Changing a minibinder against an XRE family regulator

The target is an XRE family transcriptional regulator from Bacilli, or possibly one domain of it. Its site combines the first helix with the largely hydrophobic helices and loops near the end of the chain.

Target sequence: MRLGALLQACRIKSGMSQEDLAAQMNRSQTCISKYENNRKPPDIFTFMEWFKQTNTQEIGMMLTQQMMSGMDIGAIVQSLMPIVGGFGWWFFL

Starting minibinder, 92 residues: SKEEEEELKEVEKKIEANVKAIAELFKEIDELLDEMGMDDLRAKIKALKKEVEKEVKKAKTPEDKKKLAKGLKRGVGHLRIILILLEIAIDN

Structure prediction before any mutation:
Amino acid sequence: MRLGALLQACRIKSGMSQEDLAAQMNRSQTCISKYENNRKPPDIFTFMEWFKQTNTQEIGMMLTQQMMSGMDIGAIVQSLMPIVGGFGWWFFL
Amino acid sequence: SKEEEEELKEVEKKIEANVKAIAELFKEIDELLDEMGMDDLRAKIKALKKEVEKEVKKAKTPEDKKKLAKGLKRGVGHLRIILILLEIAIDN
Repeated sequence: MRLGALLQACRIKSGMSQEDLAAQMNRSQTCISKYENNRKPPDIFTFMEWFKQTNTQEIGMMLTQQMMSGMDIGAIVQSLMPIVGGFGWWFFL
Repeated sequence: SKEEEEELKEVEKKIEANVKAIAELFKEIDELLDEMGMDDLRAKIKALKKEVEKEVKKAKTPEDKKKLAKGLKRGVGHLRIILILLEIAIDN
């Protein structure tokens, strides 16, 4: 449901195609597509590797925190503030 | 050349689609923050929206527009992450 959409959003944020991520994870594009469409649940190692390869490790940390105590809404929104610099930084050059 | 014109039209189509997607994402995020009573955070979202609009207006050359299209797509991904995390937080 939401997990596949979240994994896809992380890949899109990183600027990677499904083929790019498949290559980085030593998987097929079809395998990546199945994860993103909730056709196949990732195991814990695939889950962690996804965040590493898409450079979104903070998202994995936030999800782990939710399992323990619930998510900090302020922290979620504050992650948008690096986007302002990230938007300007990475798409003007 | 005609090939360059067709490529630019495709890039501009992508820009238009991503600008619309980003506007919808900002609206959805704002609505969730309003529901949560997070007025300070809503102000930050509005400031970010203005920065994106400013960057869209600054893109003039075909090369600027190609870079903008890529940046907007990455921005769609980032905003989707935030929206999904907020939805999860509300449900819990």

Nothing here is measured in a lab: structures and outcomes are all computed. Each step changes the best binder so far, called the template.

How does p.Leu85Phe alter the way the binder recognises the target? Predicted recognition improves. Leu85, in the binder's third helix, rests against target Met62, while phenylalanine also reaches Ile59, Leu63 and Ile76. The larger ring probably fills this hydrophobic patch better, though the binder also shifts, and its His78 gains a hydrogen bond to target Lys13. Phe85 joins the template.

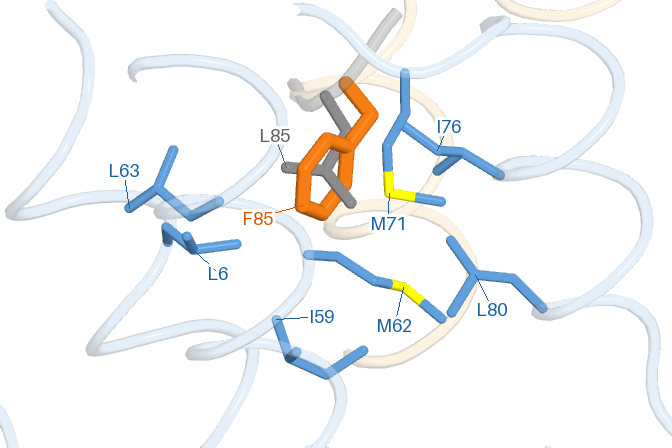
The change p.Leu85Phe, old side chain gray and new orange, with target residues including Ile59, Met62, Leu63 and Ile76 in blue. Here and below, any dashes link polar atoms that lie close in one sampled model; some don't hold up in repeat predictions, and the text doesn't count them.

Could p.Arg74Tyr + p.Ile82Met weaken the interaction? Yes, it is predicted to weaken greatly. In the template's third helix, Arg74 lies against target Lys13 and Gly15, and Ile82 against target Leu80. The variant cannot be placed reliably on the target, so there are no new contacts to show which change is responsible.

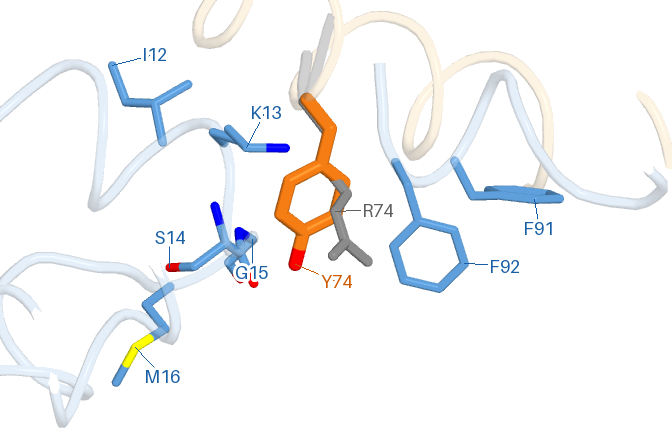
The change p.Arg74Tyr, laid onto the template's pose, near target Lys13, Gly15 and Phe91.

Is the binder worse than the template after p.Leu41Gly + p.Gly77Phe? Yes, predicted binding is far worse. Leu41, in the second helix, covers target Gly74, Val77 and Gln78, while Gly77, in the third, grazes target Ala9, Ile12 and Lys13. No dependable arrangement emerges for the variant. Removing the leucine may leave a gap, and the new ring may crowd the target's first helix.

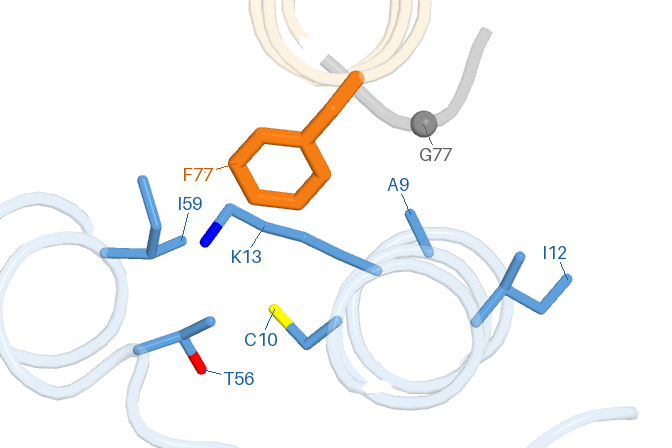
The change p.Gly77Phe beside target Ala9, Ile12 and Lys13.

Does p.Gly75Ala + p.His78Pro compromise recognition? Yes, predicted recognition suffers badly. In the third helix, Gly75 only brushes target Leu93, but His78 hydrogen-bonds to target Lys13 and the backbone of Leu80. The variant has no trustworthy placement. Proline cannot reproduce those bonds and tends to break helices, making it the likelier culprit, although the alanine is not tested separately.

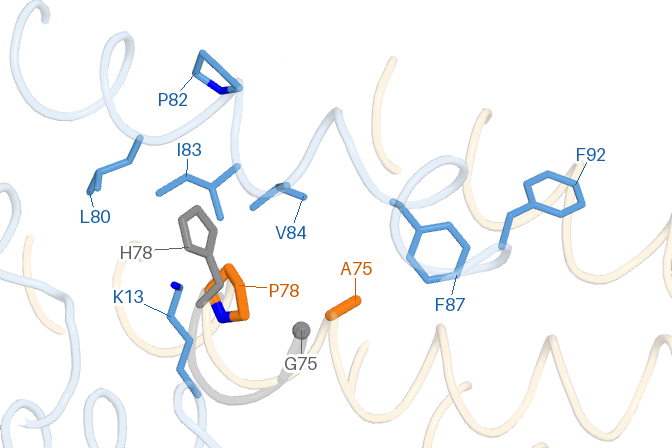
The changes p.Gly75Ala + p.His78Pro with target Lys13, Leu80 and Pro82.

Does p.Lys73Arg + p.Ile88Met weaken binding? No, it is predicted to strengthen it. Both third-helix positions turn glancing contacts into firmer ones: Arg73 with target Ile12, and Met88 with target Leu63 and Gln66. Longer, flexible side chains plausibly close small gaps, though their contributions cannot be separated. Both enter the template.

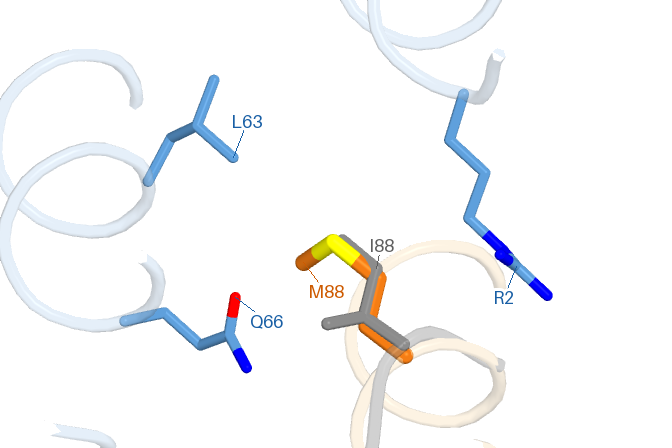
The change p.Ile88Met with target Arg2, Leu63 and Gln66.

How does p.Gly71Trp + p.Ile84Gln affect recognition? Predicted recognition worsens. In the third helix, Gly71 hardly meets target Trp90, whereas tryptophan lies against Trp89, Phe92 and Leu93. Further along, Gln84 keeps isoleucine's contacts with target Ala5 and Leu6 but loses Arg2. A polar amide may suit that nonpolar surface poorly, or the tryptophan may disturb the target's tail.

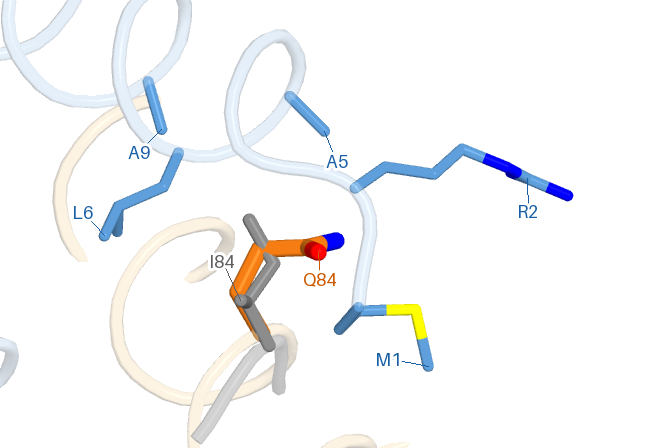
The change p.Ile84Gln facing target Arg2, Ala5 and Leu6.

Could p.Glu55Trp weaken the interaction? Unlikely; it is expected to stay similar. Glu55, in the second helix, contacts target Phe87 and Trp90. Tryptophan meets target Trp89 instead, and binder Met36 loses target Ile73. The ring seems merely to exchange one partner for another, and the template keeps Glu55.

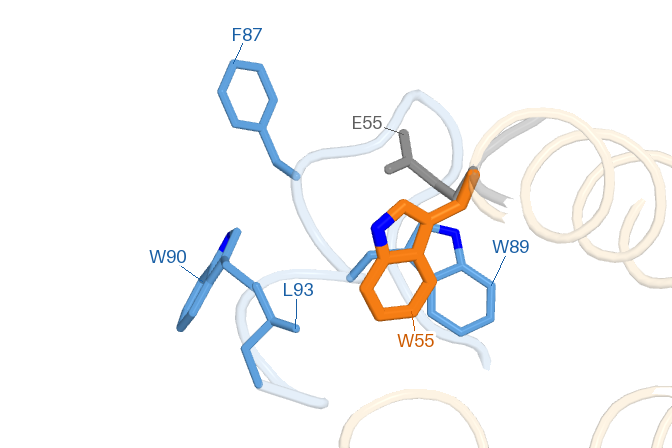
The change p.Glu55Trp near target Phe87, Trp89 and Trp90.

Is this a worse binder after p.Gly71Ala + p.Phe85Tyr? Yes, it is predicted to bind far worse. Ala71 reaches target Trp89, where glycine only skims Trp90. Tyr85 hydrogen-bonds to the backbone of target Ile59 and Leu63 and touches Ile76 and Leu80, but gives up phenylalanine's packing against Ile59, Met62 and Leu63. Binder Arg74 also loses target Lys13 and Gly15. Burying a hydroxyl may cost more than its bonds repay, though Ala71 could share the blame.

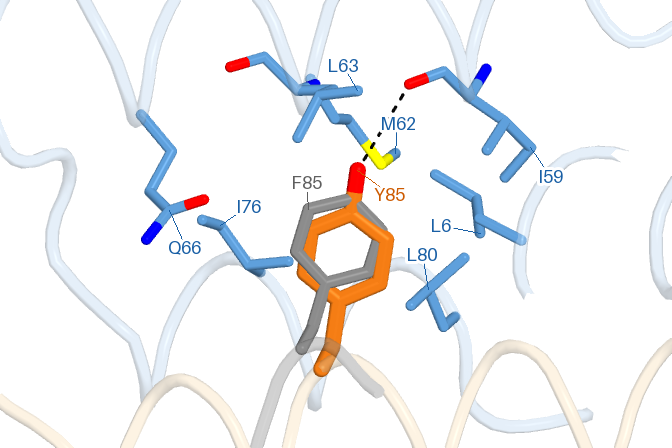
The change p.Phe85Tyr among target Ile59, Met62, Leu63 and Ile76.

Does p.Lys44Ile + p.His78Tyr compromise recognition? Yes, severely, in the prediction. In the second helix, Ile44 firms up lysine's faint contact with target Met81. Tyr78 keeps histidine's contact with target Lys13 and its bond to the Leu80 backbone, and trades Trp89 for Trp90. Binder Arg73 leaves target Ile12 for the Met16 backbone. The larger ring may fit awkwardly, but these contacts do not explain so large a loss.

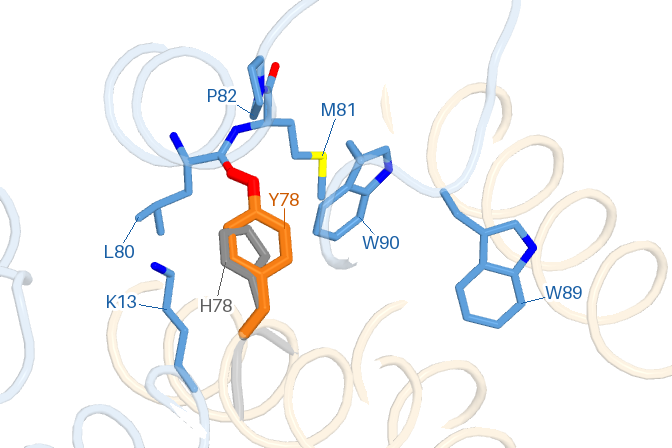
The change p.His78Tyr with target Lys13, Leu80, Trp89 and Trp90.

Does p.Met36Phe + p.Lys44Gln weaken binding? No, computed binding strengthens. Phe36, in the first helix, sits on target Ile73 as methionine does, and Gln44, like lysine, only grazes target Gln78 and Met81. Elsewhere, the backbone of binder Met88 gains a hydrogen bond to target Gln66. A rigid ring may cover Ile73 better, but the contacts single out neither change. Both are carried forward.

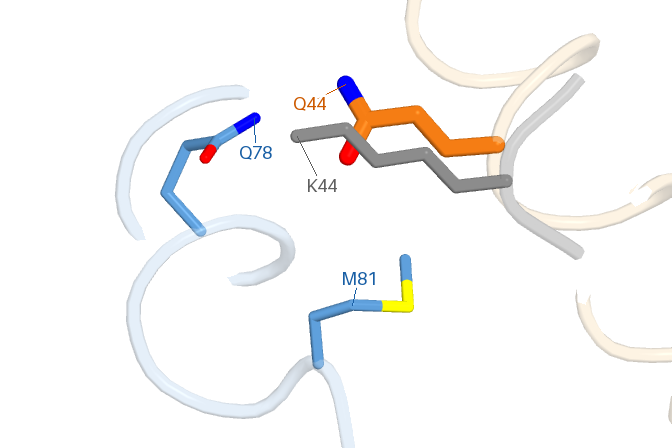
The change p.Lys44Gln near target Gln78 and Met81.

How does p.Leu68Ile + p.Ile84Gln alter recognition? It is predicted to worsen sharply. Position 68, in the third helix, has no consistent target contact with either side chain. Gln84 again loses target Arg2, and this time binder Glu87 loses its salt bridge to that arginine, and Met88 its bond to target Gln66. Two setbacks sharing Gln84 suggest that isoleucine matters here, although neither isolates it.

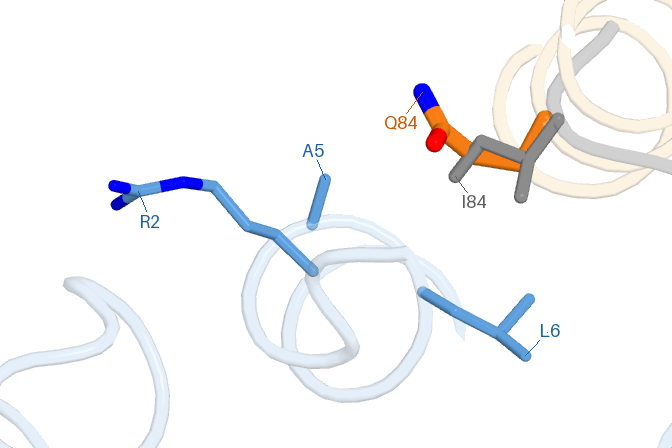
The change p.Ile84Gln beside target Arg2, Ala5 and Leu6.

Could p.Lys67Phe + p.Leu68Val weaken the interaction? Probably not; its predicted strength stays about level. In the third helix, Phe67 settles against target Trp90, replacing lysine's light touch on Phe87, and Val68 just reaches target Trp89. Extra contact with this aromatic tail seems to bring little, and neither change is kept.

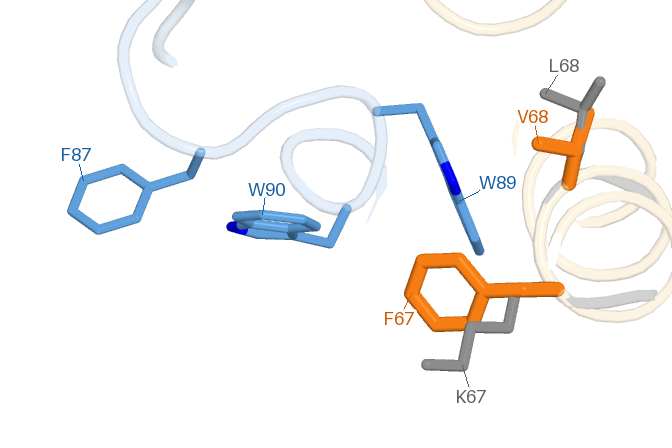
The changes p.Lys67Phe + p.Leu68Val with target Phe87, Trp89 and Trp90.

Is the binder worse than the template after p.His78Gln + p.Arg80Glu? Yes, it is predicted to bind worse. Gln78 still touches target Lys13 but loses histidine's hydrogen bonds to Lys13 and Leu80, bonding to the Ile83 backbone as the binder shifts. Nearby in the third helix, Glu80 skims target Ala9 and Ile12 much as arginine does. The rearranged bonds are a plausible cause, but the charge reversal could also matter.

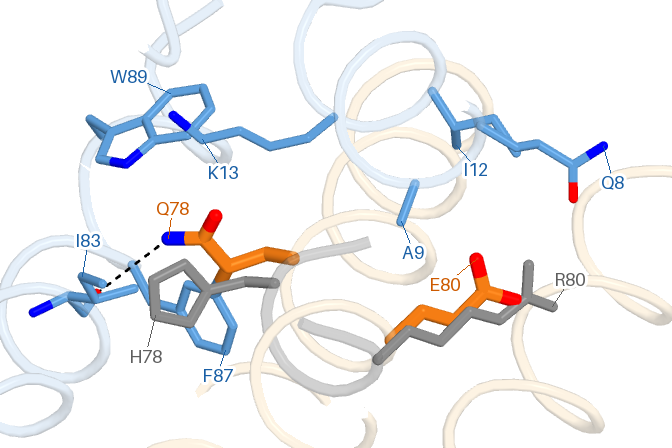
The changes p.His78Gln + p.Arg80Glu with target Ala9, Ile12, Lys13 and Ile83.

Does p.Val52Tyr + p.Asp64Phe compromise recognition? No, predicted recognition is essentially unaffected. Val52, in the second helix, contacts target Trp90 and Phe91, and Asp64, in the third, contacts target Phe87. Neither new ring finds a lasting partner on the target, which suggests that these tail contacts are dispensable. The template stays as it is.

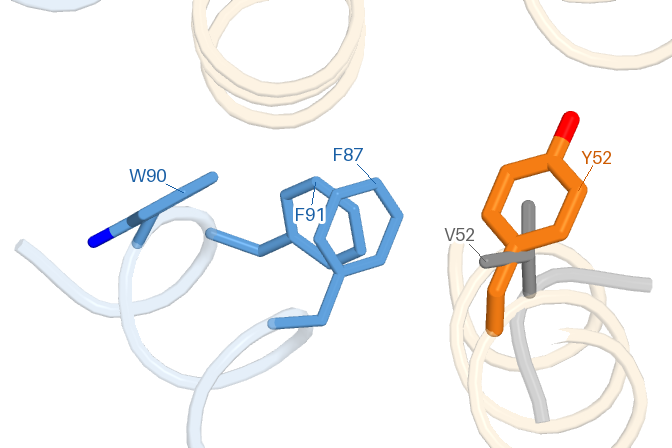
The change p.Val52Tyr with target Phe87, Trp90 and Phe91.

Does p.His78Gln alone weaken binding? Yes, it is predicted to. Glutamine preserves the bond to the backbone of target Leu80 and still touches Lys13. However, it loses the hydrogen bond to Lys13 and the packing against target Leu80 and Pro82. With no accompanying change, this step shows that histidine is preferred, probably because its compact ring combines packing with hydrogen bonding.

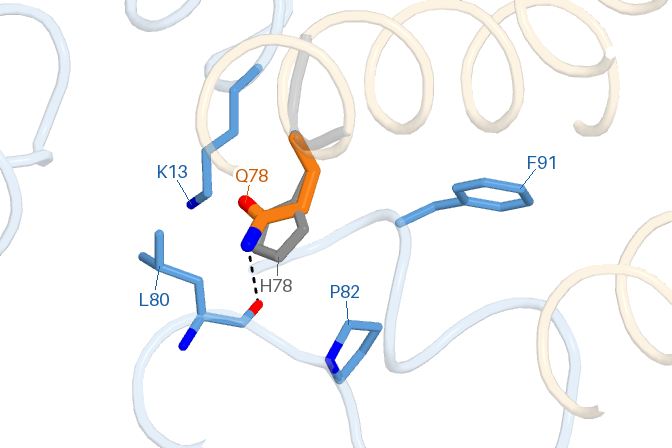
The change p.His78Gln with target Lys13, Leu80 and Pro82.

How does p.Arg74Lys + p.Ala89Leu alter recognition? Predicted recognition worsens. Lys74 retains arginine's contacts with target Lys13 and Gly15 and adds Phe92. Near the end of the third helix, Leu89 presses on target Ile73, which alanine only brushes, while binder Met38 and Leu86 both lose that residue. Leucine may displace useful neighbours, though the shorter side chain at 74 could also contribute.

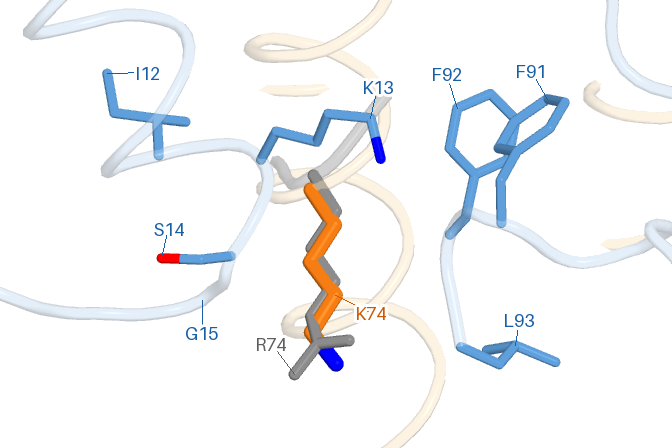
The change p.Arg74Lys beside target Lys13, Gly15 and Phe92.

The best design overall carries p.Met36Phe + p.Lys44Gln + p.Lys73Arg + p.Leu85Phe + p.Ile88Met. It is predicted to bind far better than the starting design, with a confidently modelled interface.

Final sequence: SKEEEEELKEVEKKIEANVKAIAELFKEIDELLDEFGMDDLRAQIKALKKEVEKEVKKAKTPEDKKKLAKGLRRGVGHLRIILIFLEMAIDN

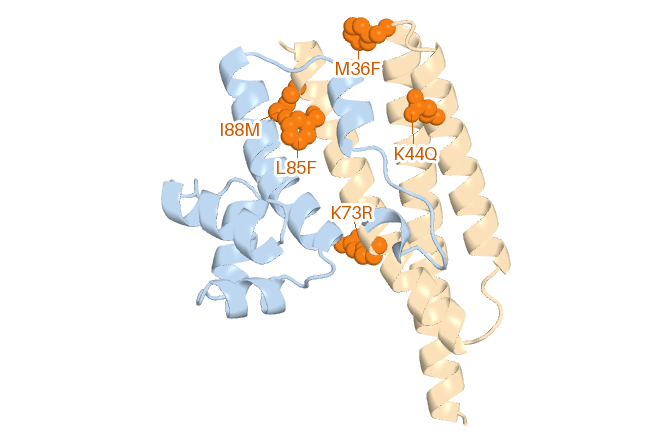
The whole final complex, target pale blue and binder pale orange, with side chains that differ from the start as orange spheres.

The predictions favor a binder whose third helix presents a closely fitted hydrophobic face. Phenylalanine at 85 beats leucine in the patch formed by target Ile59, Met62, Leu63 and Ile76. Binder Ile81 and Ile84 cover the target's first helix, while Ile82 and Leu86 meet target Leu80 and Ile76, respectively. The long side chains of binder Arg73 and Met88 help as a pair, as do Phe36 and Gln44 on the other helices.

Polar contacts have specific places. Binder His78 bridges target Lys13 and the Leu80 backbone, and every variant replacing it fares worse. Binder Arg74 lies along target Lys13 and Gly15, and Glu87 and Asp91 form salt bridges with target Arg2, although neither acid is varied here.

The predictions also argue against polar groups at binder positions 84 and 85, bulk at 77 and 89, and stripping away Leu41, with the caveat that this evidence comes from paired changes. New aromatic rings near the target's tail, from Phe87 onward, bring no predicted gain.